# Shaping an antibody against a glutathione peroxidase

A glutamate on a short helix stands out at this site, flanked by a leucine and an alanine and approached by both antibody chains. The target is a glutathione peroxidase from Nitrobacteraceae, possibly just one domain of it, and the binder is an antibody Fv.

Target sequence: MSDELPDRLSTDPRSPYYDAKLLERDIGIRFKGVEKTNVEEYCVSEGWVRMSVGSAKDRHGNPVTMKFSGPVEPYFKS

Starting design: VH: QVQLQQSGTELVMPGASVKMSCKASGYTFDDYFMHWVKQRPGQGLEWIGSILIVDGIISHNEKFKGKATLTVDESSSTAYMQLSSLTSEDSAVYFCSREDGFNHRLRYWGQGTSVTVSS VL: DIVLTQSPAILSVSPGERVSFSCRASQNIDDRLHWYQQRTNESPRLIIKYASYPDSGIPSRFSGSGSGTDFTLSINSVESEDIADYYCQQFDGRRYTFGGGTKLELK

Co-folded model of the target and the binder:
């Protein structure tokens, strides 16, 4: 198995970037140099994270997230 | 090492409030969601809510909105939950648990705080 | 809101038997499901991640399977230290729910 994190990874199973094999691993995300744990998706090359905003849902019942631009550093914690 | 140390057993009267604590160590407290989970005697686990200090995010199970109030004290790395208007239905063990970051699972747990509401 | 239904409520077994625990979701959750073990008077312990991935240090006799709405936790040869309550948990953004639990006890 590859021990590299991809450029983009999402916890949303409707995304083509969802990958449970990677997500079961212990993954950390630093955003603008700070550990962020409310990340639902990241993209290193485009420089953004998508963060959850509490338990809010849109009109389709999907969790509401917001996108924030900046440097992203995903890593395996172990 | 991540450790979560919860406050001790509470014996309280109906209608009162109780505030319990969960002191965290071994990690950067502000960076992780702290969750609270209820377990009535002989019954299952019930998610109450979570709080993340650095972004000011609080989430509640709607059942506990108005019942449970989640707060933190950053200087002491301590999370708090206050239960109001206590009834016998609130007699339970209450756990704090730290979310495992990006992956939405509860890896680290406190030892639980037992609350008994006298009848 | 997603409901997790665990069955049966109680499993009674002898050491060495194979057992399976069922968790059924009210809607498709793909593989966003975790399993926990809780021994008497202890805190819950994470055992299976994302339906099928054992956590570090979990004995190989534990396994998980399923996706969508039907999930199974299995112990292929029960040991006395496995006597505990077992819970499934899903997440949907920031909202978490637990199943009602299944108690594993000795005959």

Every structure and outcome here is computed, and none comes from an assay. Numbering runs sequentially along each chain. Binder residues are marked heavy or light, and all others belong to the target. Each round alters the best design so far, called the parent.

## Round 1

Do heavy I57N, R98D, D100R and N103L favour predicted binding or disfavour it? They strongly disfavour it, so the parent stays.

In CDR-H3, heavy R98 sits near K77 and heavy D100 near D26, so reversing these like charges looks sensible. Yet heavy I57's packing on N38 and heavy N103's hydrogen bond to the R25 backbone are also at stake. The variant has no reliable pose, leaving the cause unclear.

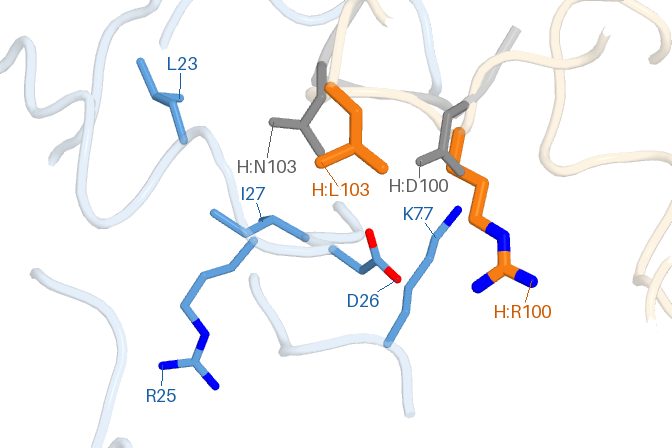
Heavy N103L and D100R near R25, D26 and K77, with old side chains gray, new ones orange and target residues blue. Throughout, dashed lines are the polar contacts of just the one model drawn; the text follows the consensus of the predictions, so the two can differ.

## Round 2

With heavy L52I and S59R in CDR-H2, which way does predicted binding move? Downward, and both replacements are dropped.

Heavy L52 rests on N38, which isoleucine only grazes. Heavy R59 trades serine's hydrogen bond to the S55 backbone for bonds to S52 and the G54 backbone. Meanwhile heavy D55 loses its links to K36 and N38, which may outweigh the new bonds.

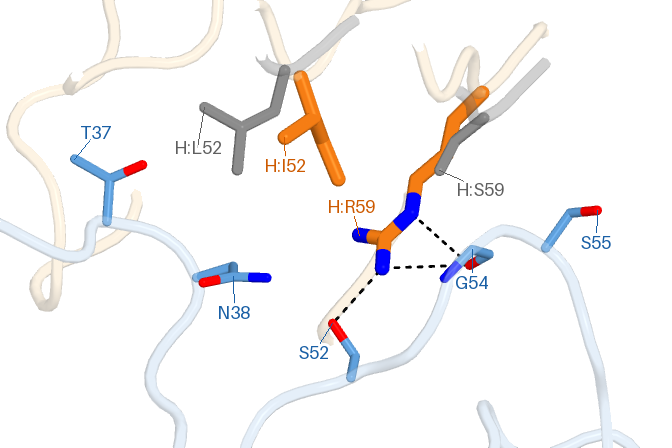
Heavy S59R and L52I beside N38, S52, G54 and S55.

## Round 3

Say we introduce heavy F102V and light Y50H: gain, loss or no real change? A predicted loss, so the parent stands.

Heavy F102, in CDR-H3, nestles among L9, L23, I27, I29 and V39, while light Y50, in CDR-L2, covers A20, L23 and E24. The variant cannot be placed confidently. Both replacements plausibly give up nonpolar packing.

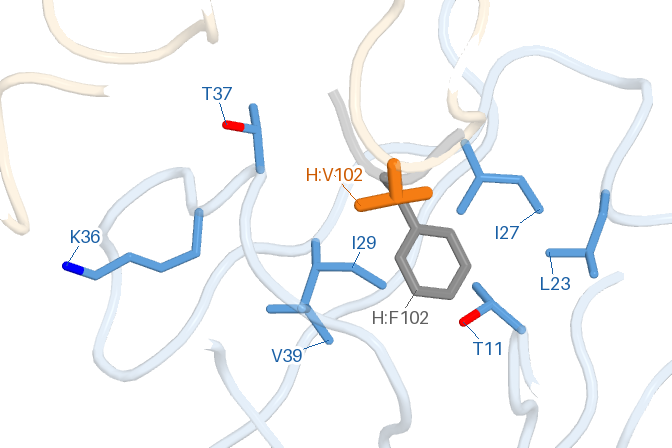
Heavy F102V among L23, I27, I29 and V39.

## Round 4

Are heavy I57V and light Y50K expected to enhance affinity or reduce it? They are expected to reduce it sharply, and neither is kept.

Valine shortens the side chain against N38. Lysine could pair with E24, but it also brings charge beside nonpolar A20 and L23. Without a dependable pose, that mismatch is only a suspicion.

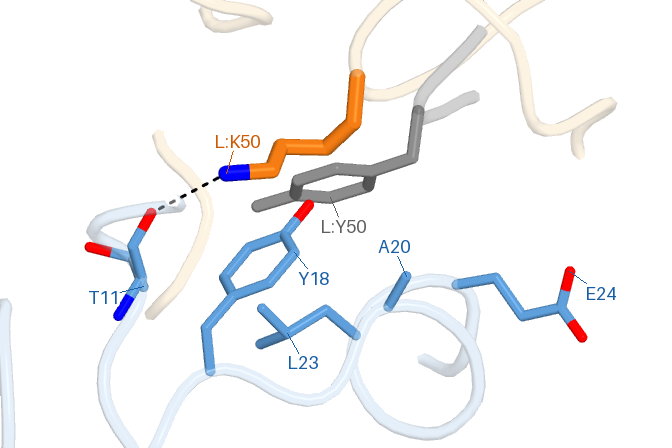
Light Y50K near A20, L23 and E24.

## Round 5

If you tried light Y53E and D92Q, what would you anticipate? The prediction is a steep decline, leaving the parent in place.

Light Y53, in CDR-L2, lies across K21 and E24, and light D92, in CDR-L3, forms a salt bridge with K57. No trustworthy pose emerges. Glutamate removes the ring and might repel E24, while glutamine removes the bridging charge.

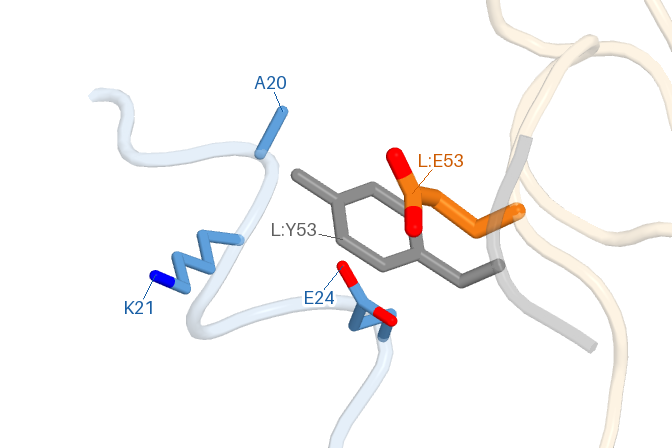
Light Y53E beside A20, K21 and E24.

## Round 6

Do heavy N103R and light R32P help modelled binding or hinder it? They hinder it greatly and are discarded.

Heavy N103 bonds to the R25 backbone, and light R32, in CDR-L1, leans on P13 and Y18. The variant's placement is uncertain. Arginine may crowd the first position, and proline may distort the loop at the second.

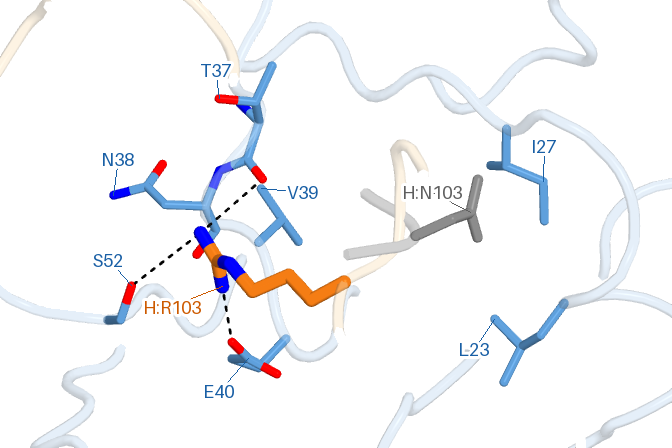
Heavy N103R with L23, I27, V39 and E40.

## Round 7

For heavy S59G with light Y53R, in which direction does predicted binding shift? Far downward, so the parent remains.

Glycine removes the hydroxyl that reaches the S55 backbone. Arginine could attract E24 but repel K21, whereas tyrosine packs against both. With no convincing pose, neither replacement can be singled out.

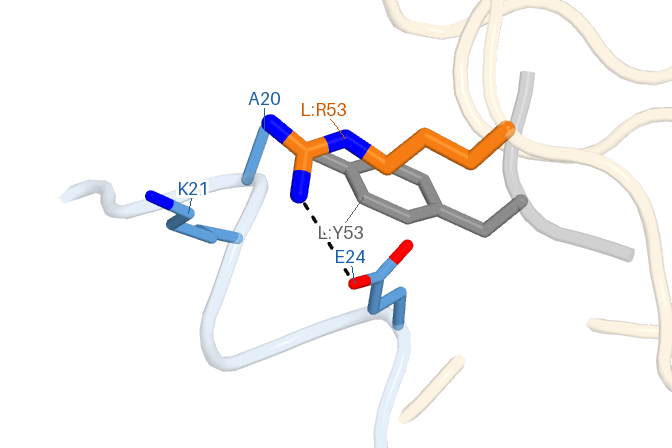
Light Y53R next to A20, K21 and E24.

## Round 8

Suppose we make light R32G and R95I: is there a gain or a loss? A large predicted loss, and neither carries forward.

Glycine strips away the side chain lying on P13 and Y18, and isoleucine replaces the CDR-L3 arginine touching S55. The pose is unresolved, but both variants lacking light R32 fare badly, hinting that its packing matters.

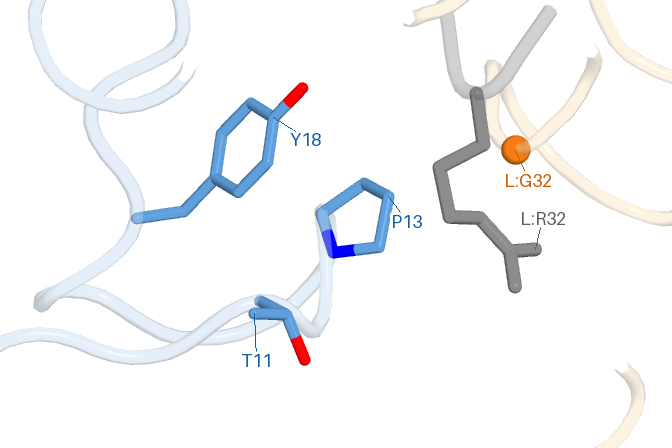
Light R32G near T11, P13 and Y18.

## Round 9

Should heavy H104R and light Y50L raise affinity or lower it? They are expected to raise it, and this variant becomes the parent.

Heavy H104 packs on T11 and hydrogen-bonds to E40. Arginine instead forms a salt bridge with E40 and reaches the V39 backbone. Light L50 keeps tyrosine's contacts with A20, L23 and E24, suggesting that an uncharged, hydrophobic side chain suffices. Either replacement could account for the gain, which comes even as light D92 loses K57.

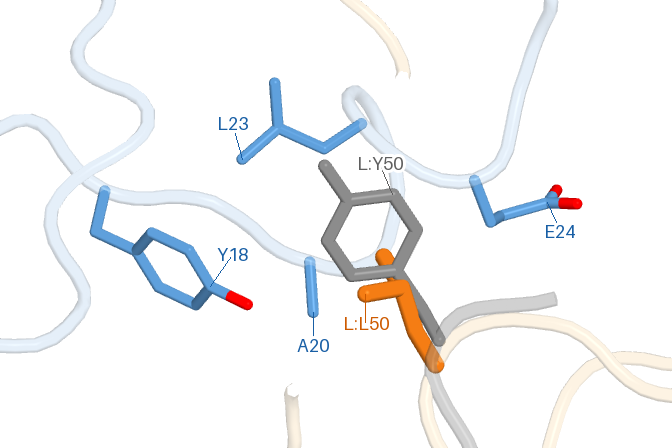
Light Y50L against A20, L23 and E24.

## Round 10

What would you expect from heavy F33L and D55G? A severe decline in predicted binding, so both are dropped.

Heavy F33, in CDR-H1, packs on N38, while heavy D55 hydrogen-bonds to N38 and pairs with K36. No firm pose results. As in round 2, losing the aspartate's links may be costly.

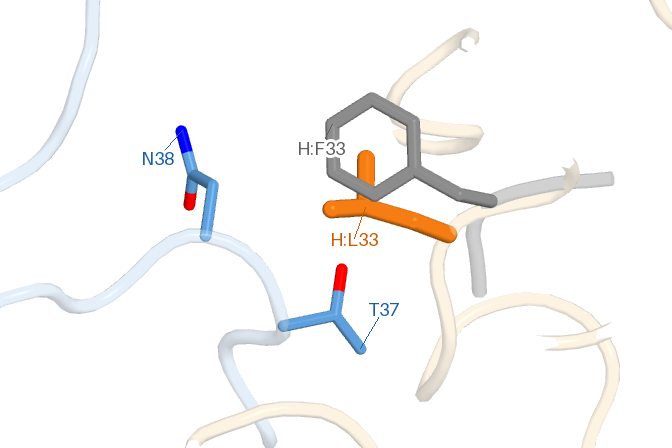
Heavy F33L beside T37 and N38.

## Round 11

Do heavy D31S and light G93Q favour binding or work against it? The prediction favours them, making this the new parent.

Heavy S31, in CDR-H1, keeps aspartate's contacts with E35 and T37 and adds a hydrogen bond to the E35 backbone. Removing a negative charge there may also ease repulsion. Light G93 scarcely reaches N62 and P63, but glutamine packs along G61 to P63, with hydrogen bonds to K57 and the H60 backbone. Either change could contribute.

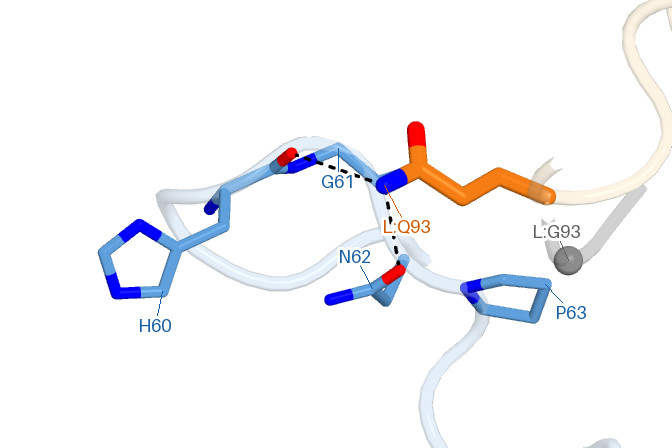
Light G93Q along H60, G61, N62 and P63.

## Round 12

With heavy F33Y and R105F plus light L50Y and Q93K, which way does predicted binding go? It hardly moves, and the parent is retained.

Heavy F105 packs on E24 but gives up arginine's D26 salt bridge and backbone bonds. Light K93 still reaches H60, G61 and N62, but loses K57 and P63. Heavy Y33 settles more firmly on N38, and light Y50 adds A20 to leucine's current contacts. Gains and losses may cancel.

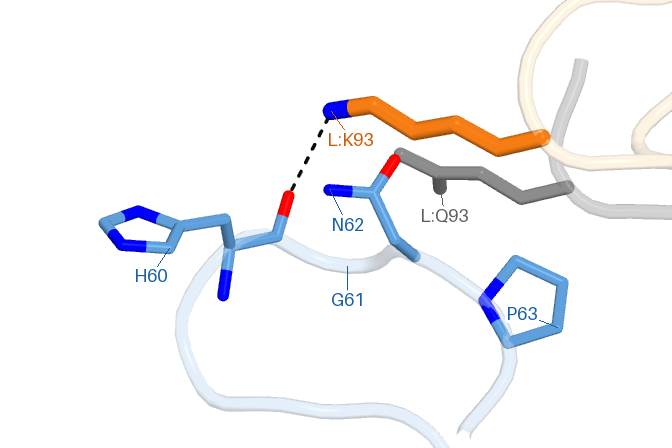
Light Q93K beside H60, G61, N62 and P63.

## Round 13

Say we engineer heavy S31G and light L50E: gain, loss or neither? A major predicted loss, so the parent holds.

Glycine removes the serine side chain at E35, and glutamate puts negative charge by L23 and E24. The pose is unreliable, though the result echoes the poor showing of lysine at light position 50.

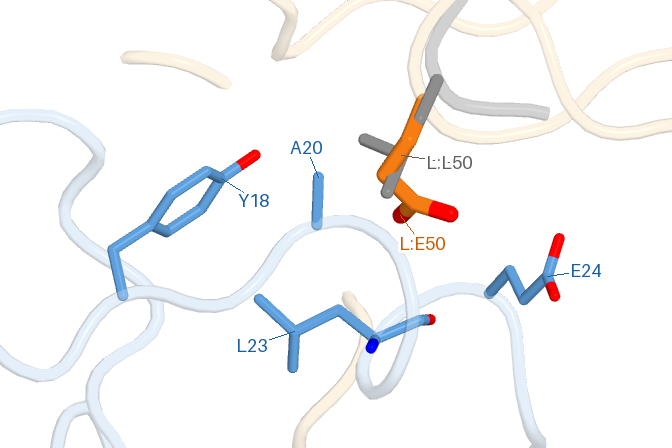
Light L50E near A20, L23 and E24.

## Round 14

Are heavy Y32F and light Y53G likely to enhance or reduce affinity? A marked reduction is predicted, and both are set aside.

Phenylalanine lacks the hydroxyl that heavy Y32 offers to E35 and K77. Glycine removes the ring covering A20, K21 and E24. No clear pose separates the two effects, but every variant lacking light Y53 has fared poorly.

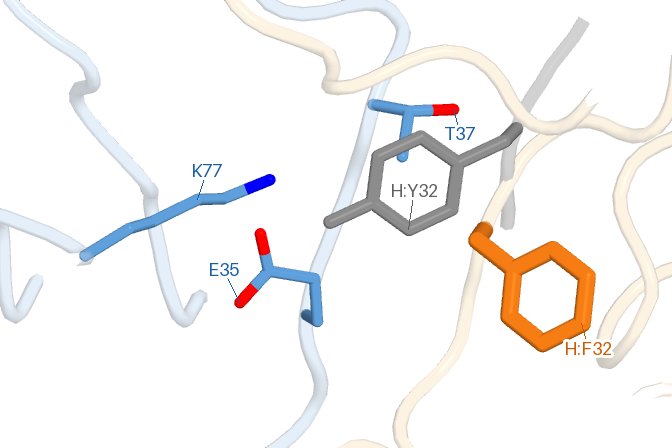
Heavy Y32F among E35, T37 and K77.

## Round 15

If you tried light D30Y, F91A, D92F and R94Q, what would follow? A predicted improvement, and all four enter the parent.

In CDR-L1, light Y30 extends aspartate's contact with P13 to R14. Light F92 also packs on P13, where the aspartate had no lasting contact. Aromatic rings stack well on proline, a plausible source of the gain. Light Q94 keeps arginine's contact with P63 and bonds to N62 through its own backbone. Light position 91 makes no consistent target contact before or after.

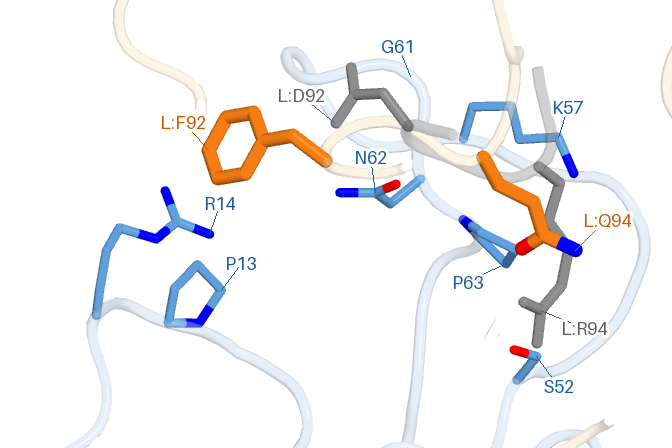
Light R94Q and D92F with P13, R14, N62 and P63.

## Round 16

Do heavy R105L and light R95P favour predicted binding or disfavour it? Neither, it seems, so the parent stays.

Leucine loses heavy R105's salt bridge with D26 and its bonds to the backbone of L23 to R25. Proline loses only light R95's glancing contact with G61. Light R32 gains a hydrogen bond to Y18, but the contacts do not explain why so little changes.

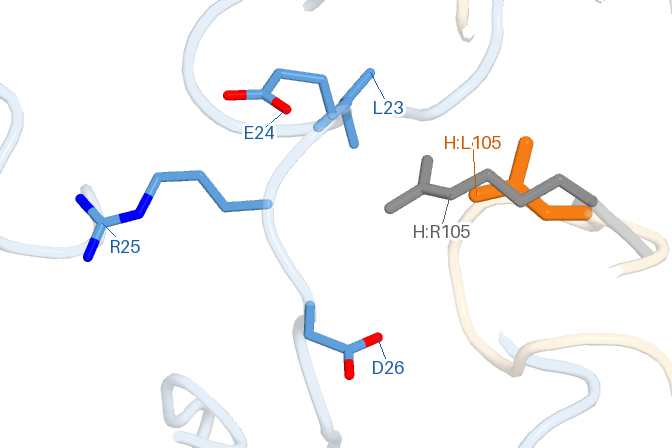
Heavy R105L beside L23, E24, R25 and D26.

## What the target wants

The best design comes from round 15 and is predicted to bind far better than the start, with a confidently modelled interface. It carries heavy D31S and H104R and light D30Y, Y50L, F91A, D92F, G93Q and R94Q.

Final design: VH: QVQLQQSGTELVMPGASVKMSCKASGYTFDSYFMHWVKQRPGQGLEWIGSILIVDGIISHNEKFKGKATLTVDESSSTAYMQLSSLTSEDSAVYFCSREDGFNRRLRYWGQGTSVTVSS VL: DIVLTQSPAILSVSPGERVSFSCRASQNIYDRLHWYQQRTNESPRLIIKLASYPDSGIPSRFSGSGSGTDFTLSINSVESEDIADYYCQQAFQQRYTFGGGTKLELK

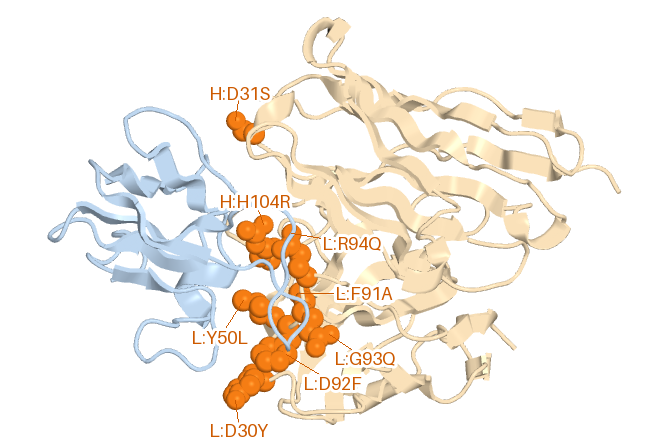
The final complex, with the target pale blue, the binder pale orange and side chains that differ from the start as orange spheres.

Because replacements always came in groups, each positional preference is an inference. The predictions favour a large hydrophobic side chain at heavy 102, among L9, L23, I27, I29 and V39. Over the helix bearing A20, L23 and E24, they favour leucine or tyrosine at light 50 and tyrosine at light 53. Around P13 and Y18, they favour rings at light 30 and 92, with light R32 retained.

Polar partners suit the rest: heavy S31 and Y32 near E35, T37 and K77, heavy D55 at K36 and N38, and light Q94 by N62 and P63. Heavy R104 and light Q93 arrive with gains, though their contacts vary between models. Heavy R105 bonds extensively around D26 yet appears replaceable.

The predictions argue against placing charge at light 50 or 53, shrinking heavy F102, removing light R32 or disturbing heavy D55's hold on K36 and N38.